Researcher: The target is a DUF3849 domain-containing protein from Dehalobacter, possibly just one domain of it. Its sequence is: MRNYDTVERWRDEYYCKLQDCKKAMMDDYALSQAYNNHTFREFMEQLIGTHGLEHVSLLLSNTIREAPWDGRYSGEIKAWANRYPAIQPAPAEQKEPMRIFALSLYEHPVILNQAARIAMQKEKELAHPKHKEPER

The starting design is a 64-residue minibinder: SRKELKKRVIKIGDIVADIAEEKGYITKEEAKLNKKDFKEMVLAQKTDEGILKLGIEMIDVNLN

Predicted structure:
Amino acid sequence: MRNYDTVERWRDEYYCKLQDCKKAMMDDYALSQAYNNHTFREFMEQLIGTHGLEHVSLLLSNTIREAPWDGRYSGEIKAWANRYPAIQPAPAEQKEPMRIFALSLYEHPVILNQAARIAMQKEKELAHPKHKEPER
Amino acid sequence: SRKELKKRVIKIGDIVADIAEEKGYITKEEAKLNKKDFKEMVLAQKTDEGILKLGIEMIDVNLN
């Protein structure tokens, strides 16, 4: 009983938003197709605008952090992923550890490394705005 | 040799980034960062198989 309502809130307010972002990246090979079609920057900007930088960064960091330290990701990107906050597990009792696994991204490390670079750069831009930025 | 293999695979990454920049697909800053990252990835490999896998992935994702 103790996990019923807390699992539901976690699912509805947190997990489903991450799952929607994952689907936008993975369904119909969207991320790799944007890379192959040379629209990667535009795709990433639209993704971030639609799903939020936090959700994009959580999915990327979750996937990259779990990979071995064997150079499939660049050192700066791997370090960023290991410092980024972990995906929050369901509160109280988590009955299906597979829910966190289901948020892993299945894509070439070259593509995910470049996506994470874009996310990191966007984080830096947001960290230094100070209302000096002109409207675009 | 492994050192020479790394050098050749890093060159592939440099060429891919340069072509993408020249075609306007990425900015100059993006090309610089992509080269830095791929070089770090290749240099970290401890086996010929790892180096070749990265080279194949770079070619595969950019030439298809």
């Amino acid at each position: 009983m103790r996990n019923y309502d807390t699992v539901e809130r976690w699912r509805d307010e947190y997990y489903c938003k991450l799952q929607d972002c994952k689907k936008a990246m993975m369904d119909d090979y969207a991320l790799s197709q944007a890379y192959n079609n040379h629209t990667f920057r535009e795709f990433m900007e639209q993704l971030i605008g639609t799903h939020g930088l936090e959700h994009v960064s959580l999915l990327l960091s979750n996937t990259i952090r779990e990979a071995p330290w064997d150079g499939r990701y660049s050192g700066e990107i791997k370090a960023w992923a290991n410092r980024y906050p972990a995906i929050q597990p369901a509160p109280a009792e988590q009955k299906e550890p597979m829910r966190i696994f289901a948020l892993s991204l299945y894509e070439h490390p070259v593509i995910l490394n470049q996506a994470a670079r874009i996310a990191m750069q966007k984080e830096k831009e947001l960290a230094h705005p100070k209302h000096k930025e002109p409207e675009r | 040799s492994r050192k020479e293999l790394k050098k050749r695979v890093i060159k592939i990454g440099d060429i891919v980034a340069d072509i993408a920049e020249e075609k306007g697909y990425i900015t100059k800053e993006e090309a610089k960062l992509n080269k830095k990252d791929f070089k770090e990835m290749v240099l970290a490999q401890k086996t010929d198989e790892g180096i070749l896998k990265l080279g194949i992935e770079m070619i595969d994702v950019n030439l298809n």

Where does it sit?

Modeller: Its second and third helices face a site spanning the target's Tyr35 to Arg41, Asp70 to Ile77 and Glu107 to Gln121, a mix of helices and loops. The complexes are computer models, so every structure and binding outcome here is predicted rather than measured.

Researcher: Is the D60N variant an improvement over the starting design?

Modeller: Yes, a predicted improvement, and it becomes the running best. The binder's Asp60, in helix 3, has no steady target contact, while Asn60 just grazes the target's Asn36. Removing a negative charge at the interface's edge may help, but so faint a contact explains little.

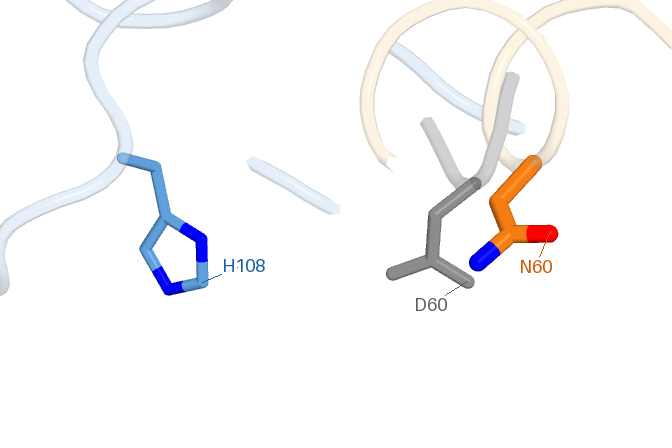
D60N near the target's His108, with the old side chain gray, the new one orange and target residues blue. Here and below, any dashes link polar atoms that lie close in one sampled model; some don't hold up in repeat predictions, and the text doesn't count them.

Researcher: Does K36E improve complementarity at the interface?

Modeller: No, predicted binding is about unchanged, so we keep Lys36. This helix 2 lysine forms a salt bridge with the target's Glu76 but also lies near its positive Arg117. Glutamate makes no steady contact, so perhaps losing an attraction and a repulsion evens out.

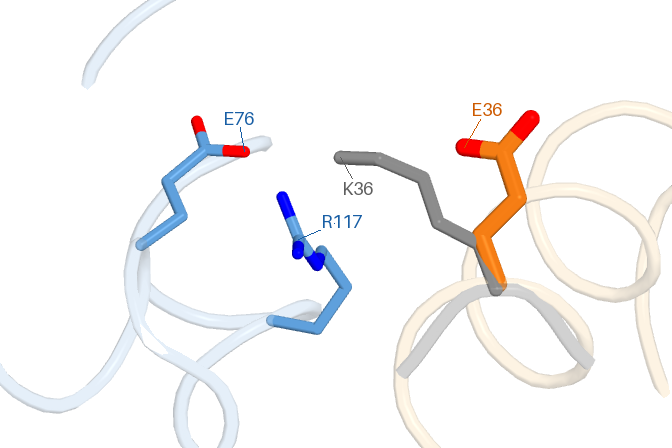
K36E with the target's Glu76 and Arg117.

Researcher: Is the M41S variant worse at binding than the running best?

Modeller: Yes, far worse in the prediction, and we drop it. The binder's Met41 reaches from helix 2 to pack against the target's Arg72, Tyr73, Ser74, Val110 and Asn113. With serine, no reliable pose emerges. A short polar side chain probably cannot fill that space.

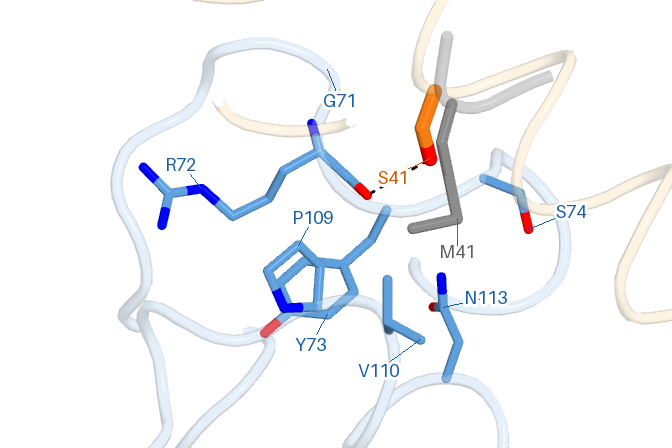
M41S with the target's Gly71 to Ser74, Pro109, Val110 and Asn113.

Researcher: Does the M58F variant outperform the running best?

Modeller: Yes, it is predicted to, and this round's change carries forward alongside D60N. Met58, in helix 3, only brushes the target's Tyr35, Val110 and Gln114, whereas Phe58 rests against Val110. The binder's Phe38 gives up its Val110 contact, but its Val61 gains packing with Val110 and Ile111, and its Asn62 gains a hydrogen bond to Gln114. The rigid, nonpolar ring seems to settle helix 3 against this hydrophobic patch.

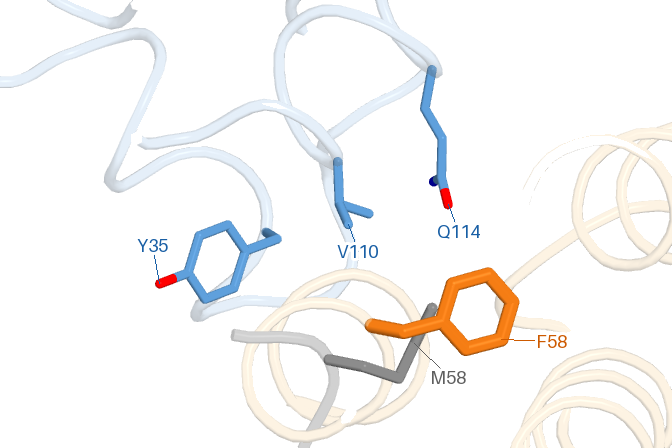
M58F with the target's Tyr35, Val110 and Gln114.

Researcher: Would the binder bind better or worse after E29Q?

Modeller: Neither, it is expected to be similar, so Glu29 stays. That helix 2 glutamate has no lasting target contact, and glutamine merely skims the target's Gln121. The charge here appears to matter little.

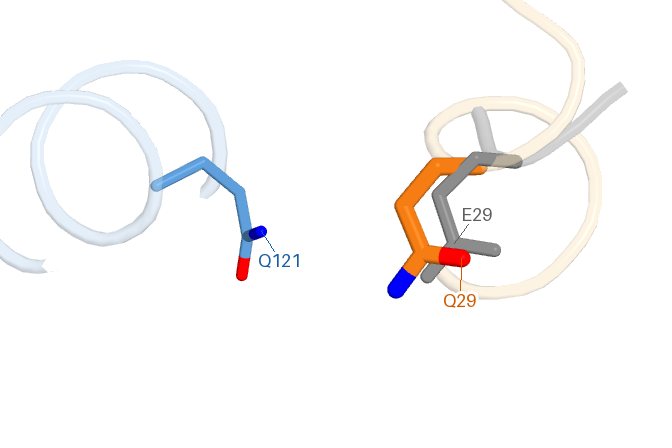
E29Q with the target's Gln121.

Researcher: What does F58R do to affinity?

Modeller: It lowers predicted affinity sharply, so Phe58 remains. The ring lies against the target's Val110, and with arginine the complex has no convincing arrangement. A charged group is probably costly to bury against valine.

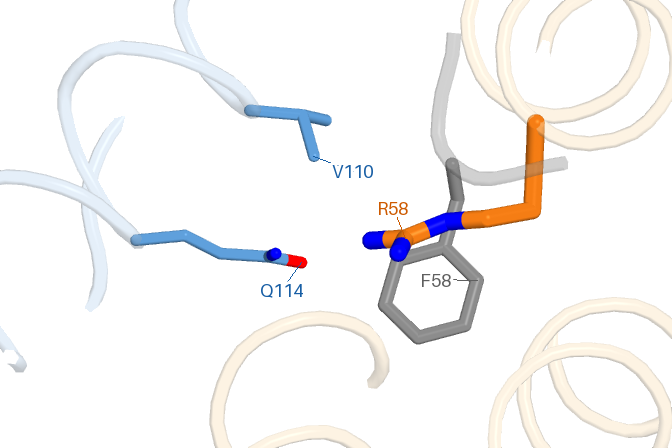
F58R, overlaid on the earlier design's pose, with the target's Val110 and Gln114.

Researcher: Is E57I an improvement over the running best?

Modeller: No, a large predicted step backward, and we keep Glu57. From helix 3, it packs against the target's His108 and Val110 and hydrogen-bonds to the backbone of Val110 and Ile111. The isoleucine variant cannot be placed with confidence. A bulky, wholly nonpolar side chain may sit badly against those polar backbone groups.

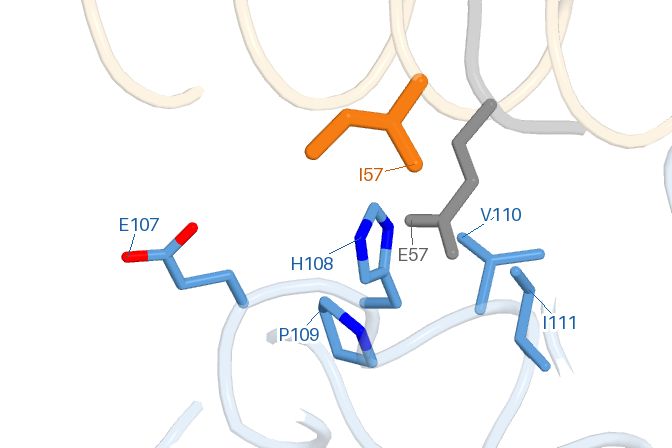
E57I with the target's Glu107 to Ile111.

Researcher: Does V61K improve the fit with the target?

Modeller: No, modelled binding worsens greatly, so Val61 stays. This helix 3 valine nestles against the target's Val110 and Ile111, and lysine leaves the pose uncertain. Its length and charge likely both conflict with that nonpolar surface.

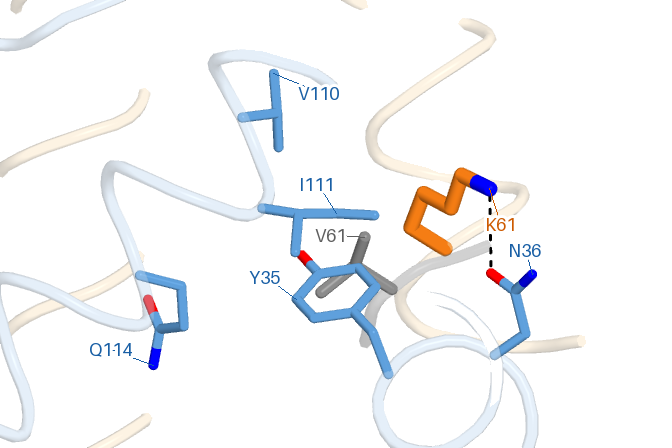
V61K with the target's Tyr35, Asn36, Val110, Ile111 and Gln114.

Researcher: Is E30R worse at binding than the running best?

Modeller: Yes, it is predicted to be much worse, and we set it aside. The binder's Glu30, in helix 2, lies against the target's Arg41 and forms a salt bridge with it. Arginine yields no trustworthy pose, plausibly because it brings positive charge up to positive charge.

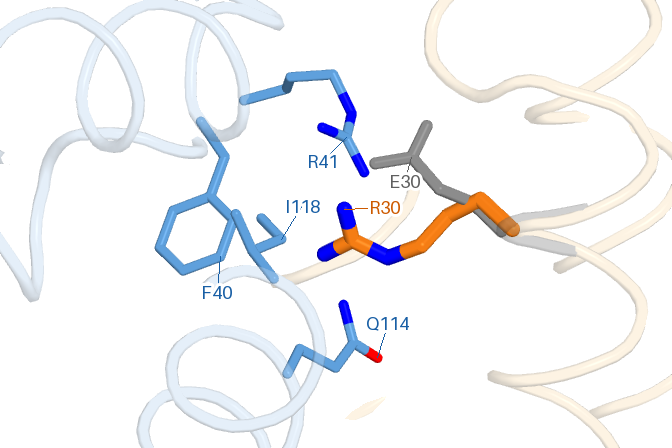
E30R, overlaid on the earlier design's pose, with the target's Phe40, Arg41, Gln114 and Ile118.

Researcher: Does E30Y outperform the running best?

Modeller: No, they are predicted to perform alike, so Glu30 stays. Tyrosine gives up the salt bridge to the target's Arg41 and instead leans on its Arg117, Ile118 and Gln121, while the binder's Glu29 gains a hydrogen bond to Gln121. The bridge thus looks replaceable when other contacts compensate.

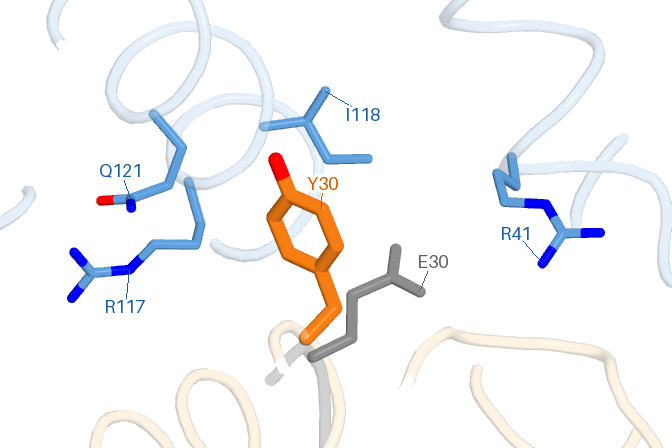
E30Y with the target's Arg41, Arg117, Ile118 and Gln121.

Researcher: Would binding be better or worse after M41F?

Modeller: Far worse, by the prediction, so we keep Met41. In the running best it fits between the target's Arg72 to Ser74 and its Pro109, Val110 and Asn113. With phenylalanine there is no dependable pose. Being hydrophobic is apparently not enough, and a stiff, broad ring may not fit where a flexible chain does.

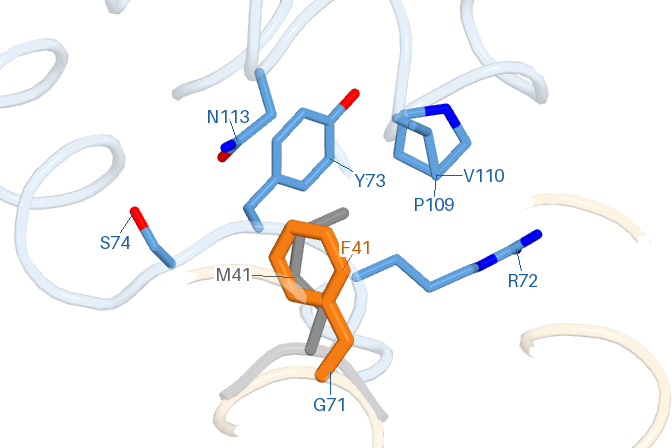
M41F with the target's Gly71 to Ser74, Pro109, Val110 and Asn113.

Researcher: What does M41E do to affinity?

Modeller: Computed affinity drops steeply, and Met41 stays. Glutamate has nearly methionine's reach, yet this variant finds no clear placement. It would probably bury a charge where methionine meets the target's Tyr73, Pro109 and Val110.

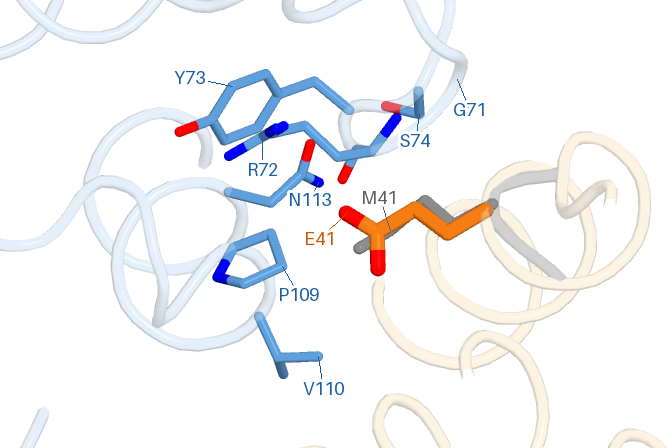
M41E, overlaid on the earlier design's pose, with the target's Gly71 to Ser74, Pro109, Val110 and Asn113.

Researcher: Is E57T an improvement over the running best?

Modeller: No, it is predicted to be on par, so we retain Glu57. Threonine lacks glutamate's hydrogen bonds to the target backbone but packs against Val110 and Ile111. The binder's Leu54 gains contact with Val110 and its Phe58 with Gln114, while its Val61 loses Val110 and Ile111. Those hydrogen bonds therefore seem dispensable, and threonine may be tolerated over isoleucine because it is smaller and partly polar.

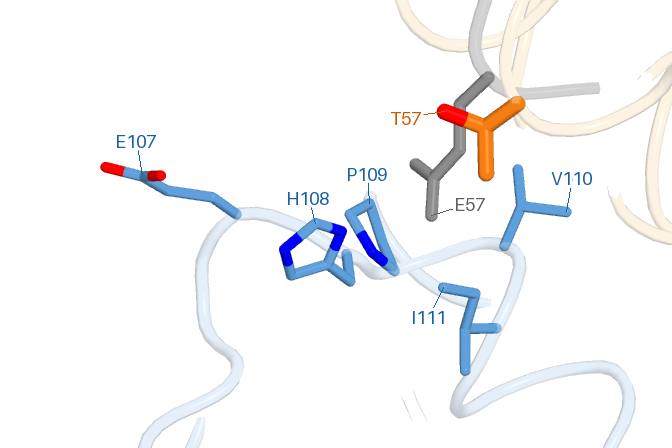
E57T with the target's Glu107 to Ile111.

Researcher: Does D37W improve complementarity?

Modeller: No, predicted binding deteriorates badly, and we keep Asp37. From helix 2, it sits against the target's Ser74, hydrogen-bonds to Ser74 and Asn113, and forms a salt bridge with Arg117. Tryptophan gives no credible pose, presumably because it cannot reproduce that polar network and needs much more room.

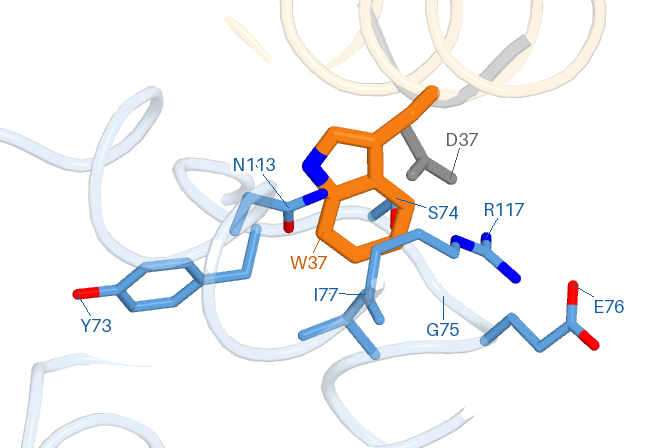
D37W, overlaid on the earlier design's pose, with the target's Tyr73 to Ile77, Asn113 and Arg117.

Researcher: Is L54A worse at binding than the running best?

Modeller: Yes, far worse in the models, so Leu54 stays. This helix 3 leucine only lightly touches the target's Pro109 and Val110, and alanine makes no steady contact. That hardly explains so large a loss. Leucine may support the binder's own fold or the placement of its helices.

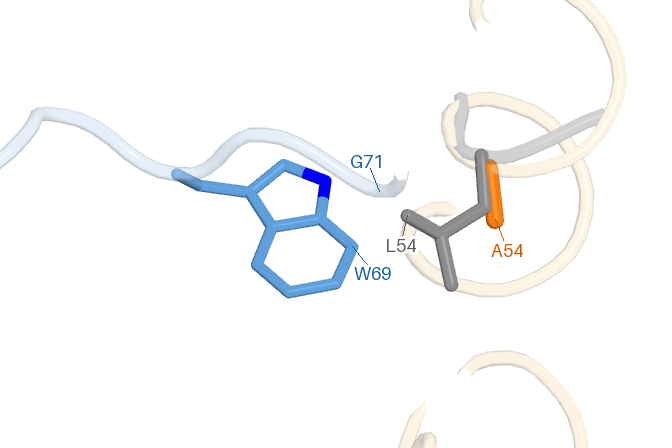
L54A, with the old binder overlaid on the new pose, and the target's Trp69 and Gly71.

Researcher: Does N62T outperform the running best?

Modeller: No, it is expected to underperform, and we keep Asn62. At the end of helix 3, it hydrogen-bonds to the target's Gln114, while threonine holds no stable contact, perhaps for lack of reach. The binder's Ala44 also loses its packing against the target's Gly71, and its Glu57 loses the hydrogen bond to the Ile111 backbone.

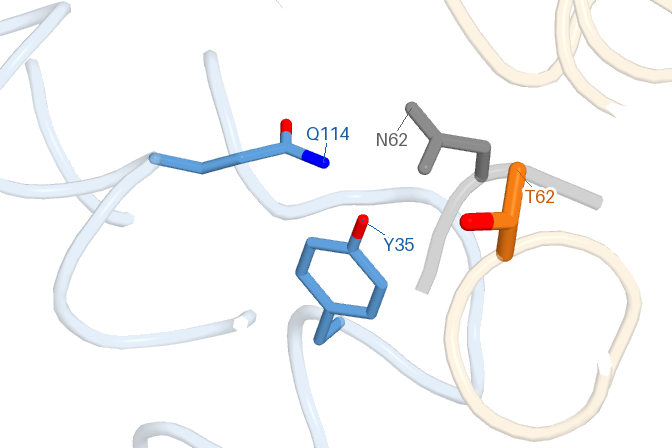
N62T with the target's Tyr35 and Gln114.

Researcher: Would the binder bind better or worse after V16T?

Modeller: Better, according to the prediction, so V16T joins D60N and M58F in the running best. The position is in helix 1, and neither valine nor threonine makes steady contact with the target. The contacts don't explain the gain, which may act through the binder's own structure.

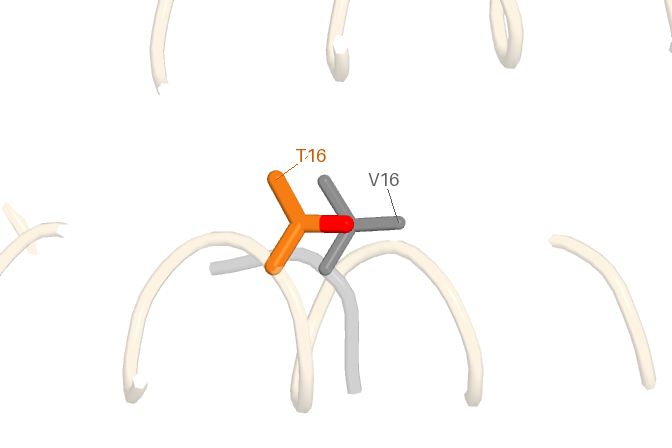
V16T, with no target residue close enough to be drawn.

Researcher: What does M41T do to affinity?

Modeller: It lowers the expected affinity, so Met41 remains. Threonine still touches the target's Arg72 and Tyr73 but no longer its Ser74, Pro109, Val110 or Asn113. The binder's Leu54 picks up Pro109, but its Glu30 stops packing against Arg41 and its Asp37 loses the hydrogen bond to Asn113. Threonine seems to fill only part of methionine's space.

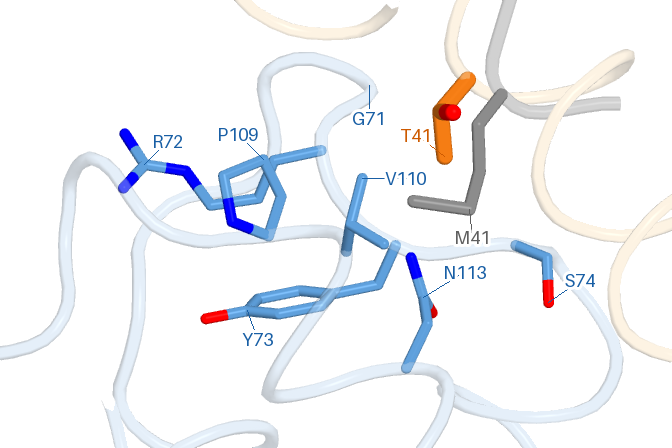
M41T with the target's Gly71 to Ser74, Pro109, Val110 and Asn113.

Researcher: Is N60W an improvement over the running best?

Modeller: No, it is a major predicted setback, and Asn60 stays. By now this asparagine rests against the target's Tyr35. With tryptophan the binder has no well-defined position, so the large ring may crowd this edge of the site.

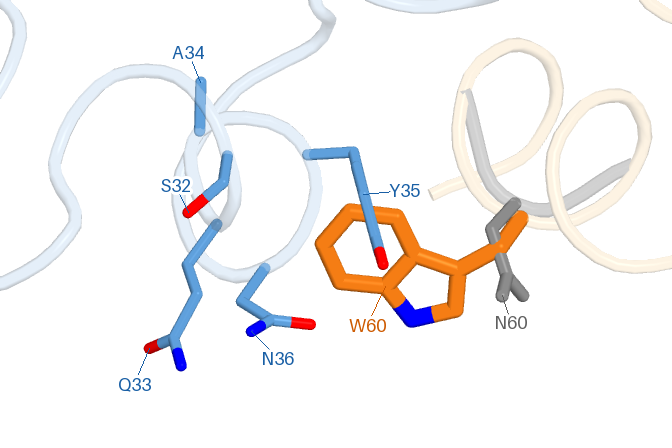
N60W, overlaid on the earlier design's pose, with the target's Ser32 to Asn36.

Researcher: Which design is best overall?

Modeller: V16T+M58F+D60N. It is predicted to bind far better than the starting design, with a confidently modelled interface. Its sequence is: SRKELKKRVIKIGDITADIAEEKGYITKEEAKLNKKDFKEMVLAQKTDEGILKLGIEFINVNLN

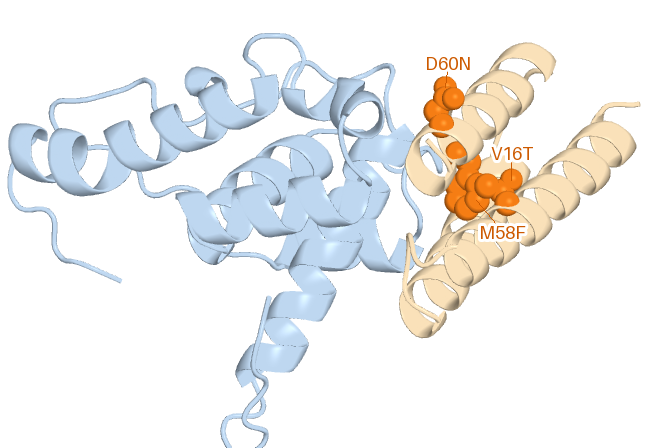
The whole final complex, with the target pale blue, the binder pale orange and the side chains that differ from the start as orange spheres.

Researcher: What does this target want from a binder?

Modeller: On helix 2, the predictions favor a long, flexible, nonpolar side chain at position 41, spanning the target's Arg72 to Ser74 and its Pro109 and Val110. Methionine beats the shorter, aromatic and charged alternatives tried. Beside it they favor the small, acidic Asp37, which engages the target's Ser74, Asn113 and Arg117.

On helix 3, they favor nonpolar Phe58 and Val61 over the target's Val110 and Ile111 patch, with Asn62 hydrogen-bonding to its Gln114 and a modest, neutral Asn60 by its Tyr35. Binder position 57 accepts glutamate or threonine, position 30 accepts glutamate or tyrosine, and the changes tried at 29 and 36 matter little. Leu54 and Thr16 are favored too, for reasons the target contacts don't reveal.

The predictions argue against positive charge at binder positions 30, 58 and 61, tryptophan at 37 or 60, isoleucine at 57, and shortening the side chains at 41, 54 or 62.